# Reading an Interface Through Successive Replacements: A Two-Helix Minibinder on a FadR Family Regulator

The target is a DNA-binding FadR family transcriptional regulator from *Acinetobacter*; the chain shown may be only one of its domains. The binder is a minibinder of 65 residues. Everything below, structures and outcomes alike, is computed, and nothing has been measured in a laboratory.

Target sequence: MRSLGFVETRHGIGTFVKEQTVEQNFLLSNASLETINDIISLLELRISLESEAVFLASERRKQIHIDKMKAALEDFERHISSDANDGTVKADYDFHIAIAEASENQYFVDFLKYLGEKIIPRARVKSIEQSPENREEYLKAVHHDHVNIYNAIVDQDGLLARQMMRAHLSKSIKKFKQ

Starting binder sequence: SEEFQKELAKEKKFLDIAGKIYEHYQKRVAKNAGSETAEEDLYYLNLFARPFAKFQRAYAKKAAQ

Folding the sequences together gives this model.
């Protein structure tokens, strides 16, 4: 199957379409998750689920989980200057999966794995591709947020980690509501 | 068709996973009732419940076809 995070916008006429329900597109019936409304709805789900996952991860993380999160952060940083999104999309996804694993609640892991790399908005839309410099600056800001979340988890500060994850994902929602 | 039924089964499994996550939130709210995190726990329960209900309604509509 080739829903590998390079979703074409052949359904681009679905710019917040009143005629399609968010639920239908969101349920992955092989229909595209390319509408802005679907992206926003998925981000709202992620705020709820990942804010809880990061709180639990802060309480339950072990060294193996810290190592996986750190590896994902290093992979992300290594790809910031790349011309293509795929490296940072995969590393972004791996970071969030590693947090879910550290929560030690398999349902959070299964939820994110079911959705796959499509949970990362830039895998589906070219919303900020204006210039290489602007793209790199944006990715550096994402990396900065991830590092702050990581540090809160390492410090076992669950309330801070929760607040930072919520803020991080909320910034993405604001970009698509404009 | 067989393809439609396979996709419907995948969606049902996803709903089962989401249901377990919802139960997690319900248990957290009950455990921490009256604590200083009680209001925040309710916020996250409700934040998950809204999109979860949308998933359930969309599935029910497809399954009724």
């Amino acid at each position: 199957m080739r829903s590998l995070g390079f979703v074409e916008t052949r359904h681009g006429i679905g710019t917040f379409v009143k005629e399609q329900t968010v639920e239908q597109n969101f349920l992955l019936s092989n229909a595209s998750l390319e509408t802005i409304n679907d992206i926003i709805s998925l981000l709202e789900l992620r705020i709820s689920l990942e804010s809880e996952a990061v709180f639990l991860a802060s309480e339950r993380r072990k060294q193996i989980h810290i190592d996986k999160m750190k590896a994902a952060l290093e992979d992300f940083e290594r790809h910031i200057s790349s011309d293509a999104n795929d490296g940072t999309v995969k590393a972004d996804y791996d970071f969030h999966i590693a947090i879910a694993e550290a929560s030690e609640n398999q349902y959070f892991v299964d939820f994110l794995k079911y959705l796959g790399e499509k949970i990362i908005p830039r895998a589906r839309v070219k919303s900020i591709e204006q210039s290489p410099e602007n793209r790199e600056e944006y990715l550096k800001a994402v990396h900065h947020d991830h590092v702050n979340i990581y540090n809160a988890i390492v410090d076992q500060d669950g309330l801070l980690a929760r607040q930072m994850m919520r803020a991080h994902l909320s910034k993405s929602i604001k970009k698509f509501k404009q | 068709s067989e393809e439609f039924q396979k996709e419907l089964a995948k969606e049902k499994k996803f709903l089962d996973i989401a249901g377990k996550i919802y139960e997690h939130y319900q248990k957290r709210v009950a455990k921490n009732a009256g604590s200083e995190t009680a209001e925040e726990d309710l916020y996250y329960l409700n934040l998950f419940a809204r999109p979860f209900a949308k998933f359930q309604r969309a599935y029910a509509k497809k399954a009724a076809q």

In the predicted complex, two binder helices lie against a mostly helical surface of the target. Helix 1 of the binder brings F14, I17, A18 and I21 to a greasy patch built from the target's Y107, F108, F111, Y114 and L115. Further along, binder H24, Y25 and R28 reach target E52, and Y25 also bonds to S48. Helix 2 of the binder places E40, D41, Y43 and Y44 near two target arginines, R162 and R166, while L47, F48, P51 and F55 cover the stretch from L45 to S48.

Each step below tests one or more replacements on the current lead, the best-scoring design so far. The starting design is the first lead.

## Step 1: E40->D

E40->D shortens an acidic side chain on helix 2 of the binder. It scores level with the current lead, which stays unchanged. E40 forms a salt bridge with the target's R162; D40 keeps the negative charge but only grazes that arginine. Aspartate is the shorter residue, which probably explains the weaker contact. The binder's neighboring D41 also pairs with R162 in the lead, so this arginine need not go unanswered.

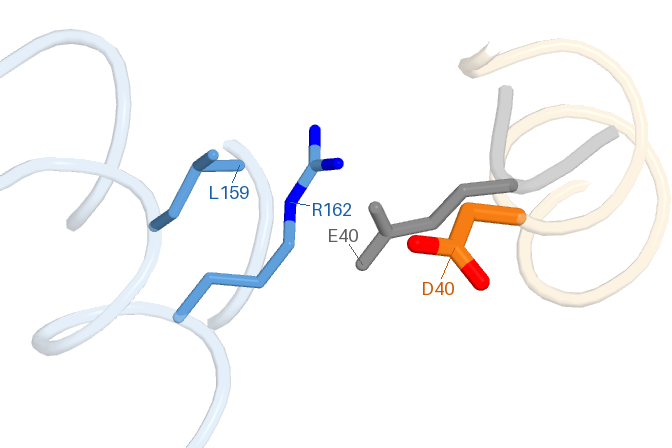
E40->D beside target L159 and R162, with the old side chain in gray, the new one in orange and the target's residues in blue. Dashes in these pictures mark polar contacts in a single prediction; the discussion ignores those that don't recur across predictions.

## Step 2: F14->R

F14->R puts a long, charged side chain on helix 1 of the binder in place of an aromatic one. It scores far below the lead and is set aside. F14 packs against the target's F111, Y114 and L115, a largely hydrophobic surround. With R14 the model no longer settles on a trustworthy complex, so no new contacts can be read. The likely reason is that a positive charge is poorly suited to a greasy pocket.

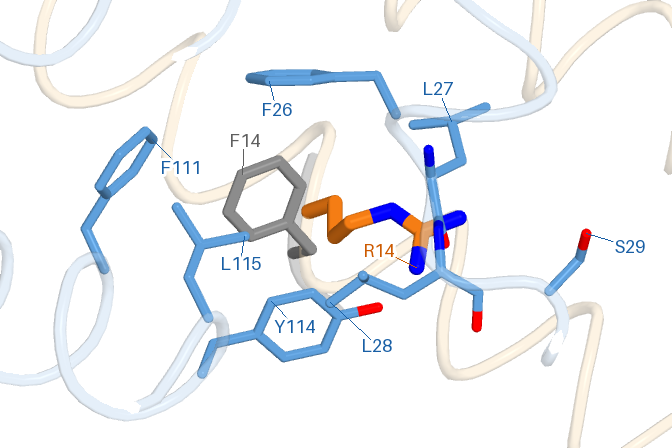
F14->R laid onto the earlier design's pose, near target F111, Y114 and L115.

## Step 3: R57->A

R57->A trims a long basic side chain on helix 2 of the binder to a methyl group. The predicted binding is essentially unchanged, and the lead stays as it was. Neither R57 nor A57 holds a steady contact with the target. The result is what one would expect of a position outside the working interface: removing size and charge there costs nothing visible.

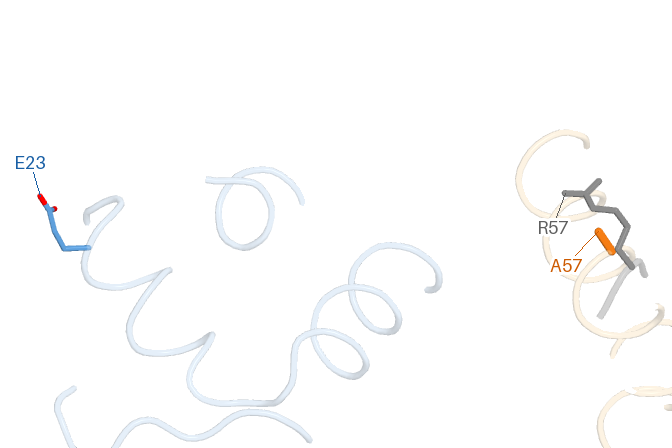
R57->A, with target E23 drawn.

## Step 4: Y43->H

Y43->H exchanges tyrosine for the smaller, more polar histidine on helix 2 of the binder. It is predicted to impair binding, and the lead keeps Y43. In the lead, Y43 both hydrogen-bonds to the target's R166 and packs against it. With H43 the predicted complex loses its reliability, so the fate of that contact is unknown. Perhaps histidine offers too little surface to cover the arginine as tyrosine does.

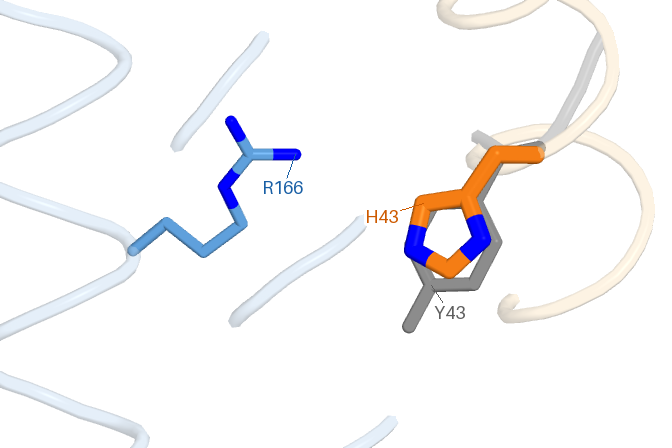
Y43->H beside target R166.

## Step 5: Y44->S

Y44->S replaces a large aromatic side chain on helix 2 of the binder with a very small polar one. It scores about the same as the lead, which is retained. Y44 packs against the target's S48, S51, R162 and R166, and its backbone hydrogen-bonds to S48. S44 keeps only a hydrogen bond to R166, and the whole pose moves. So much lost contact might be expected to hurt; the shifted pose may compensate, but the contacts do not show how.

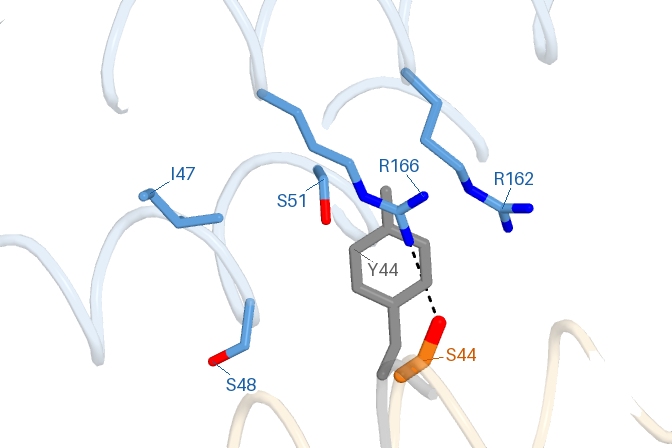
Y44->S near target I47, S48, S51, R162 and R166.

## Step 6: R28->Q + Y43->W + K62->N

R28->Q, Y43->W and K62->N are tried together, the first on helix 1 of the binder and the others on helix 2. The trio scores level with the lead and is not carried forward. R28 has a salt bridge to the target's E52 but also sits near R162, which shares its positive charge; Q28 is neutral and hardly meets E52. W43 still packs against R166, without tyrosine's hydrogen bond. N62 gains a contact with the target's F26, as do the binder's F4, E7 and L8 in a shifted pose. Gains and losses may offset one another, but the separate effects cannot be told apart.

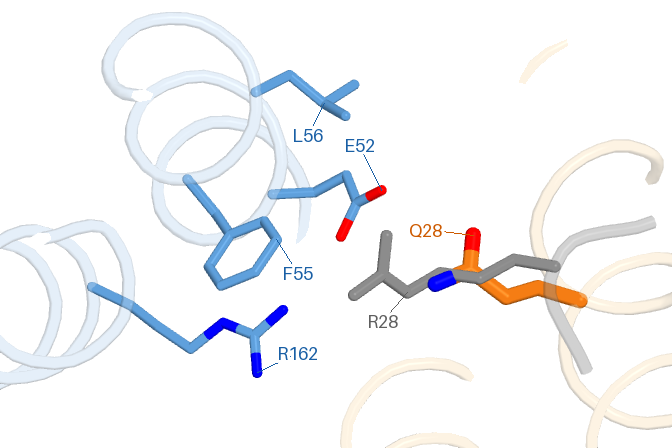
R28->Q near target E52, F55, L56 and R162.

## Step 7: F55->Q

F55->Q turns an aromatic side chain into a polar one on helix 2 of the binder. Predicted binding barely changes, and F55 remains in the lead. F55 packs against the target's L45, whereas Q55 finds no steady partner and the pose shifts. Glutamine's polarity gives it little reason to rest on leucine. The level score suggests that this single contact carries little weight here.

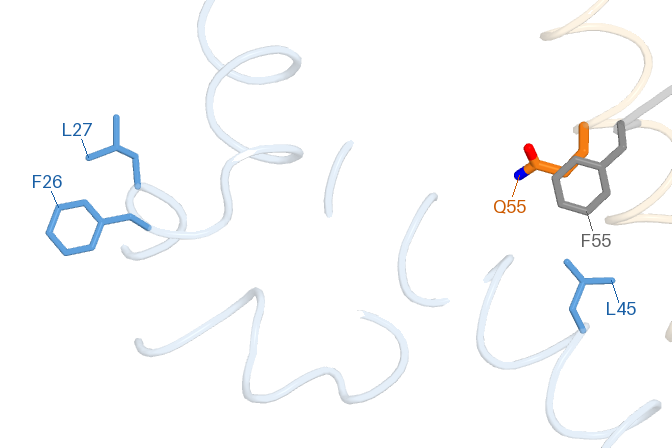
F55->Q near target F26, L27 and L45.

## Step 8: D41->E

D41->E lengthens an acidic side chain on helix 2 of the binder by one carbon. It scores on a par with the lead, which does not change. Both D41 and E41 form a salt bridge with the target's R162. Since the charge is the same and the partner is kept, the even result is easy to accept: either acid appears to serve.

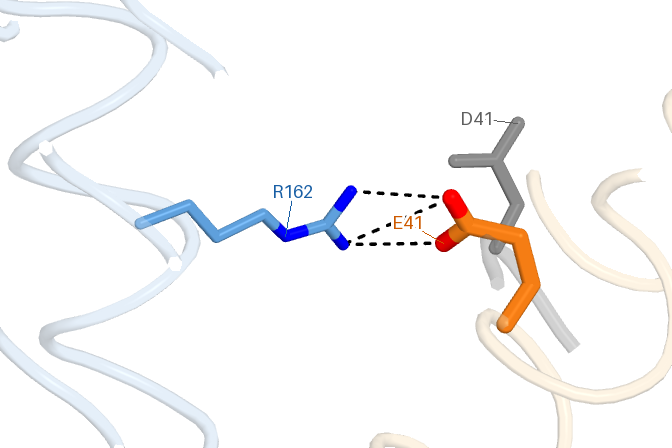
D41->E beside target R162.

## Step 9: K54->R

K54->R swaps one basic side chain for another on helix 2 of the binder. No real difference in predicted binding follows, and K54 stays. The lysine has no steady contact with the target, while R54 forms a salt bridge with D38 and a hydrogen bond to S41. These are sensible partners for a positive charge, yet the score does not rise. Contacts added at the rim may simply be worth little.

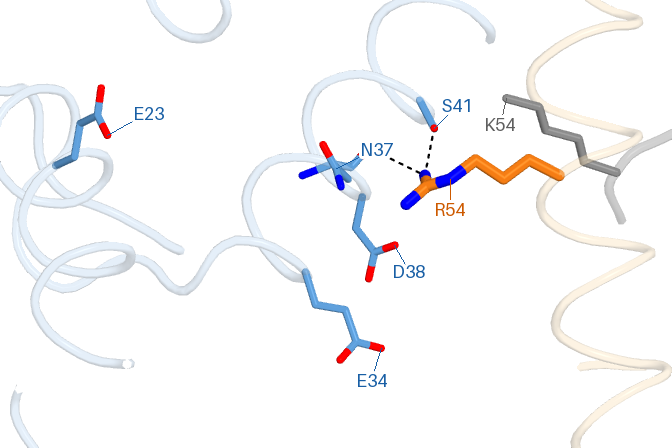
K54->R near target E23, E34, N37, D38 and S41.

## Step 10: E11->V + E40->P + Y44->R

E11->V on helix 1 of the binder is combined with E40->P and Y44->R on helix 2. Together they score far below the lead and are dropped. In the lead, E11 only brushes the target's Y114, E40 pairs with R162, and Y44 packs against S48, S51, R162 and R166. No dependable complex is predicted for the variant. R44 would bring a positive charge toward two arginines, and P40 removes a negative one, so charge repulsion is a fair suspicion, though no single replacement can be blamed.

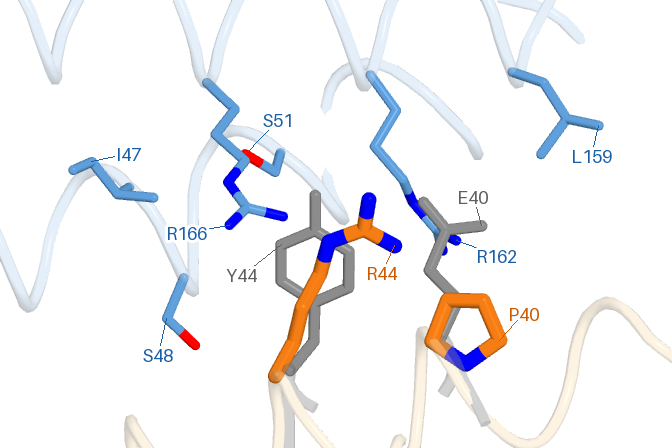
Y44->R and E40->P laid onto the earlier design's pose, near target I47, S48, S51, L159, R162 and R166.

## Step 11: P51->S

P51->S puts a small hydroxyl-bearing side chain on helix 2 of the binder in place of proline. It scores far above the current lead and becomes the new one. P51 packs against the target's L45; S51 touches both L45 and E44. As the pose shifts, binder F48 reaches L49, F52 reaches F111, and K54 forms a salt bridge with E44. In exchange, F14 leaves L115, and the hydrogen bonds of Y25's side chain and Y44's backbone to S48 itself are lost. Serine's small size and polarity may suit a spot beside acidic E44, but the contacts do not fully explain so large a gain.

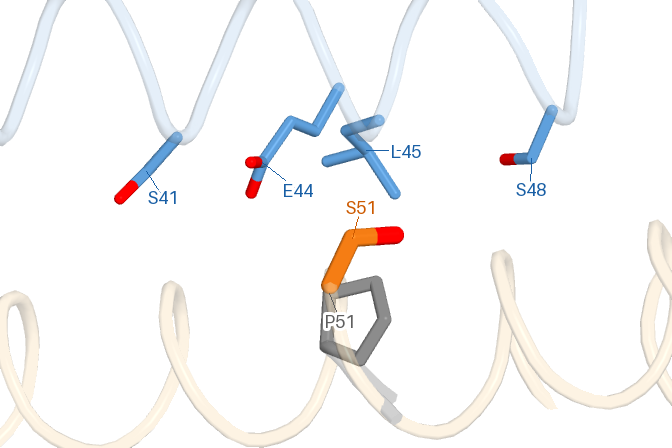
P51->S near target S41, E44, L45 and S48.

## Step 12: A58->K

A58->K adds a long positive side chain to helix 2 of the binder. It scores about even with the lead, which continues with A58. The alanine barely meets the target's D38; K58 forms a salt bridge with it, and the pose shifts. Opposite charges explain the new contact. As with R54 in Step 9, pairing with D38 brings no predicted benefit.

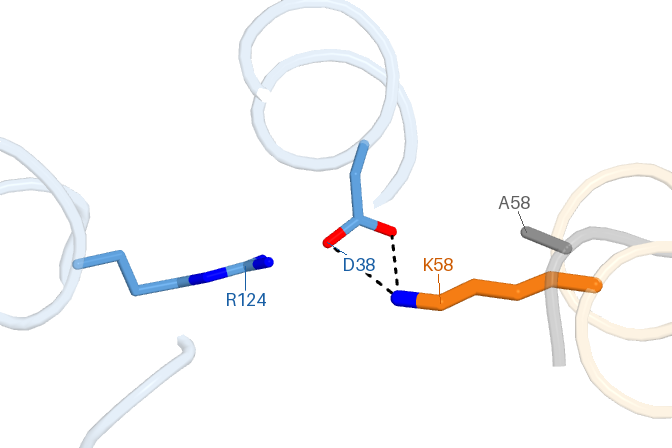
A58->K near target D38 and R124.

## Step 13: R28->F + E40->R + K54->Q

R28->F on helix 1 of the binder joins E40->R and K54->Q on helix 2. The combination is predicted to impair binding severely, and the lead is kept. There, R28 packs against the target's E52 and F55 and pairs with E52, E40 pairs with R162, and K54 pairs with E44. The variant gives no pose worth trusting. All three replacements remove a charge that has an opposite partner, and R40 even sets positive against positive; this may be the cause, but the shares cannot be separated.

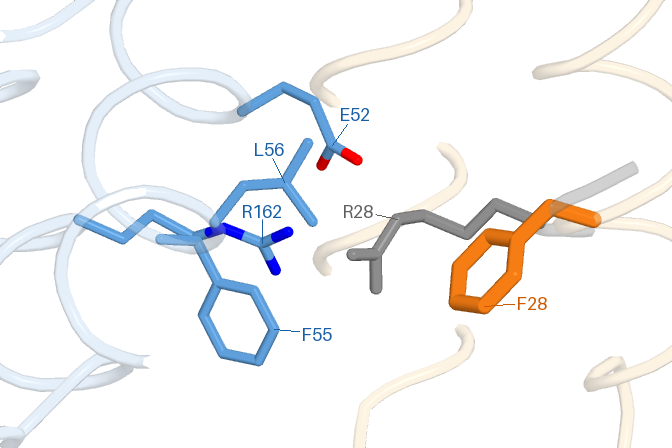
R28->F laid onto the earlier design's pose, near target E52, F55, L56 and R162.

## Step 14: F14->A + A18->D + I21->L

F14->A, A18->D and I21->L all fall on the face of helix 1 that meets the target's greasy patch. As a set they score far below the lead, which is unaltered. F14 packs against F111 and Y114, A18 lightly touches F111, and I21 packs against L49, Y107, F108 and F111. The model finds no convincing arrangement for the variant. Losing an aromatic ring and adding a negative charge among hydrophobic residues are both plausible causes; leucine for isoleucine is a milder change, but none is tested alone.

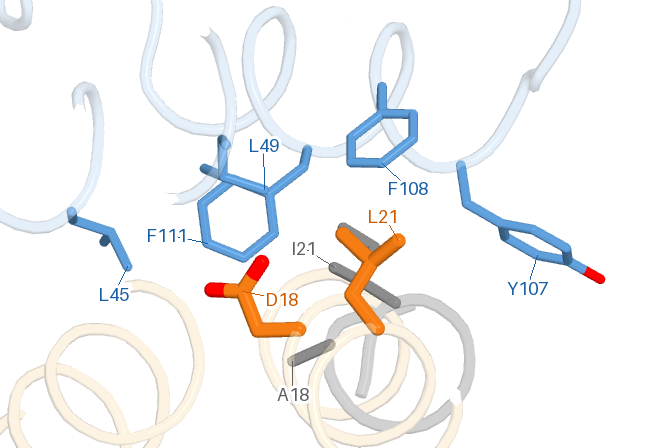
I21->L and A18->D laid onto the earlier design's pose, near target L45, L49, Y107, F108 and F111.

## Step 15: E11->F + I17->Q + Y59->W

E11->F and I17->Q on helix 1 of the binder are paired with Y59->W on helix 2. The three together score far below the lead and go no further. F11 now packs against the target's F26 and W59 against L33, while F14 regains L115. Yet Q17 keeps Y107 and D110 but loses F111, and binder F48 loses F111 too as the pose moves. Polar glutamine is a weaker match for F111 than isoleucine, which may contribute; new aromatic contacts elsewhere do not rescue the score.

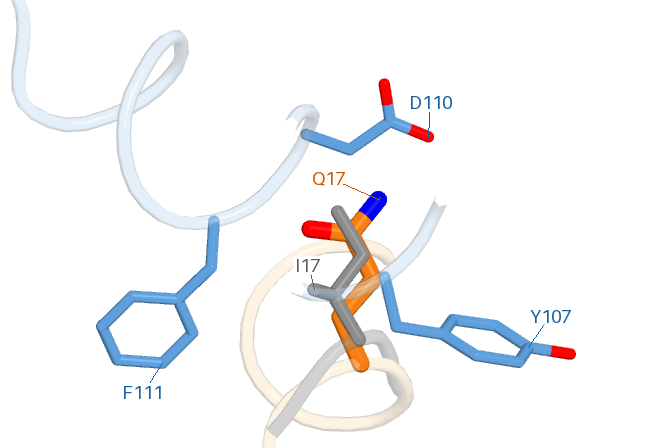
I17->Q near target Y107, D110 and F111, with the old binder laid onto the new pose.

## Step 16: Y25->L

Y25->L replaces a tyrosine on helix 1 of the binder with a smaller, wholly hydrophobic side chain. It scores above the current lead and takes its place, alongside S51. Y25 hydrogen-bonds to the backbone of the target's S48 and packs against E52; L25 keeps only the packing. The pose shifts: F14 regains L115 and Y44 gains I47 and R166, while E40 loses its salt bridge with R162, F48 leaves L49 and K62 loses its pairing with D38. Leucine's smaller size may allow a better overall fit, though the mixed contacts leave this uncertain.

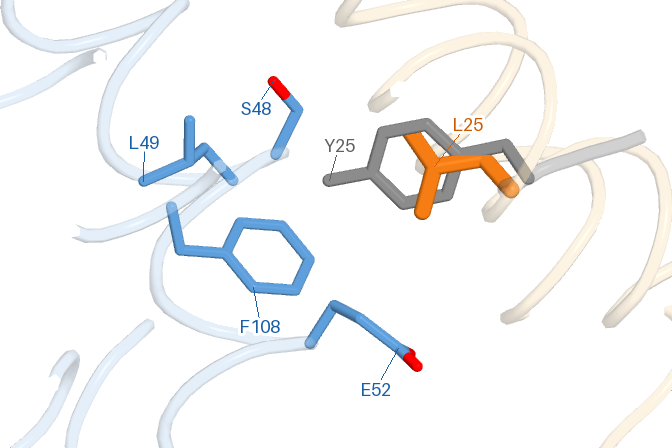
Y25->L near target S48, L49, E52 and F108.

## Step 17: R28->S + E40->Q + L47->Q

R28->S on helix 1 of the binder is combined with E40->Q and L47->Q on helix 2. The trio is predicted to improve binding, and all three replacements enter the lead. R28 pairs with the target's E52 but lies near R162, of like charge; S28 retains a hydrogen bond to E52 without that charge. E40 scarcely reaches R166, whereas Q40 hydrogen-bonds to it and packs against it. Q47 stays against E44, as L47 did. Polar side chains plausibly suit these charged neighbors, but the gain belongs to the set, not to any one member.

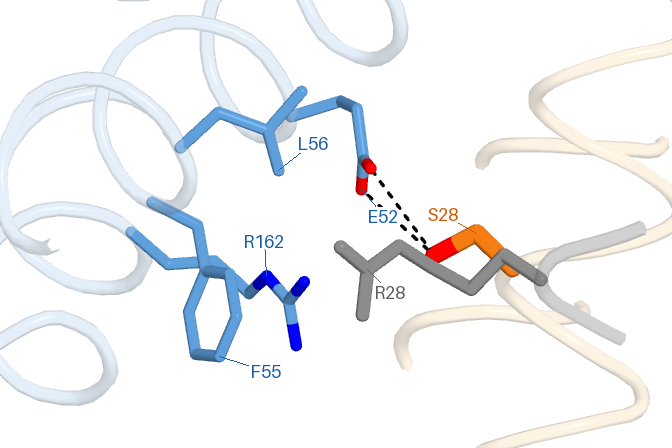
R28->S near target E52, F55, L56 and R162.

## Step 18: L25->H

L25->H returns to position 25 on helix 1 of the binder, now with a polar aromatic side chain. It scores far below the lead, so L25 stays. The leucine packs against the target's S48 and E52; H25 packs against S48 and hydrogen-bonds to it, but leaves E52. The shifted pose also costs H24 its contact with F108 and Y44 its hydrogen bonds to S48 and S170. The new polar bond evidently does not make up for the rest, perhaps because this spot favors a purely hydrophobic side chain.

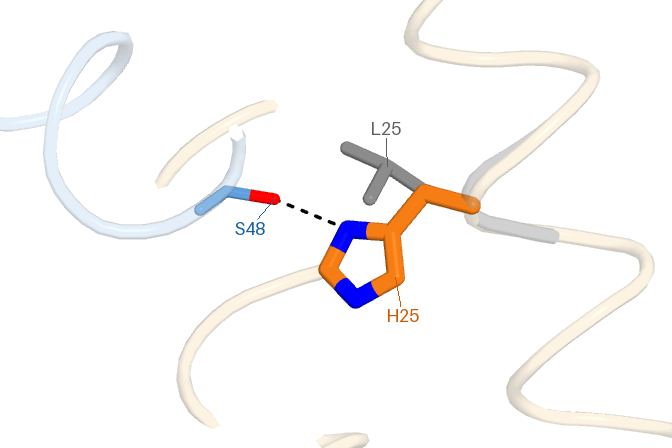
L25->H near target S48, with the old binder laid onto the new pose.

## The best design

The lead after Step 17 is the overall best, scoring far above the start in the predictions. It carries Y25->L, R28->S, E40->Q, L47->Q and P51->S.

Final binder sequence: SEEFQKELAKEKKFLDIAGKIYEHLQKSVAKNAGSETAEQDLYYLNQFARSFAKFQRAYAKKAAQ

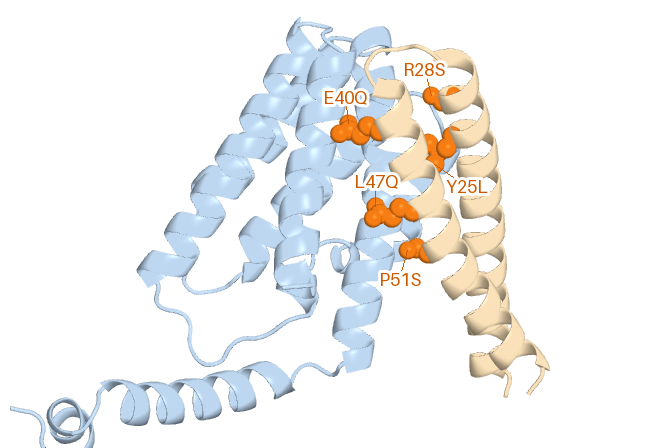
The whole final complex, with the target in pale blue, the binder in pale orange and the side chains that differ from the start as orange spheres.

## What this target wants from a binder

The predictions favor a hydrophobic face on helix 1 of the binder. F14, I17, A18 and I21 meet the target's Y107, F108, F111, Y114 and L115. The clearest evidence is at F14, where arginine alone is very damaging; the harmful sets that alter the other three agree with this but do not prove it. At position 25, leucine is favored over both tyrosine and histidine, even though each of those can hydrogen-bond to S48.

On helix 2, the strongest single signal is serine at 51, which in the final model hydrogen-bonds to the target's E44 and packs against S41 and L45. Position 43 favors tyrosine over histidine beside R166; tryptophan appears only in a set that scores level. Near R162 and R166, acidic or neutral polar side chains are the safer choice: position 41 accepts either acid, and position 40 accepts aspartate, with glutamine part of an improving set. Arginine at 40 or 44 appears only in sets that fail badly, so avoiding added positive charge there is sensible but unproven. Small polar serine at 28 and glutamine at 47 likewise share their credit.

Elsewhere, the predictions reward restraint. Positions 54 and 58 gain salt bridges to D38 without scoring higher, and position 57 tolerates alanine. An added contact is not, by itself, a predicted improvement; what matters more is keeping the greasy patch covered and the charged neighbors suitably matched.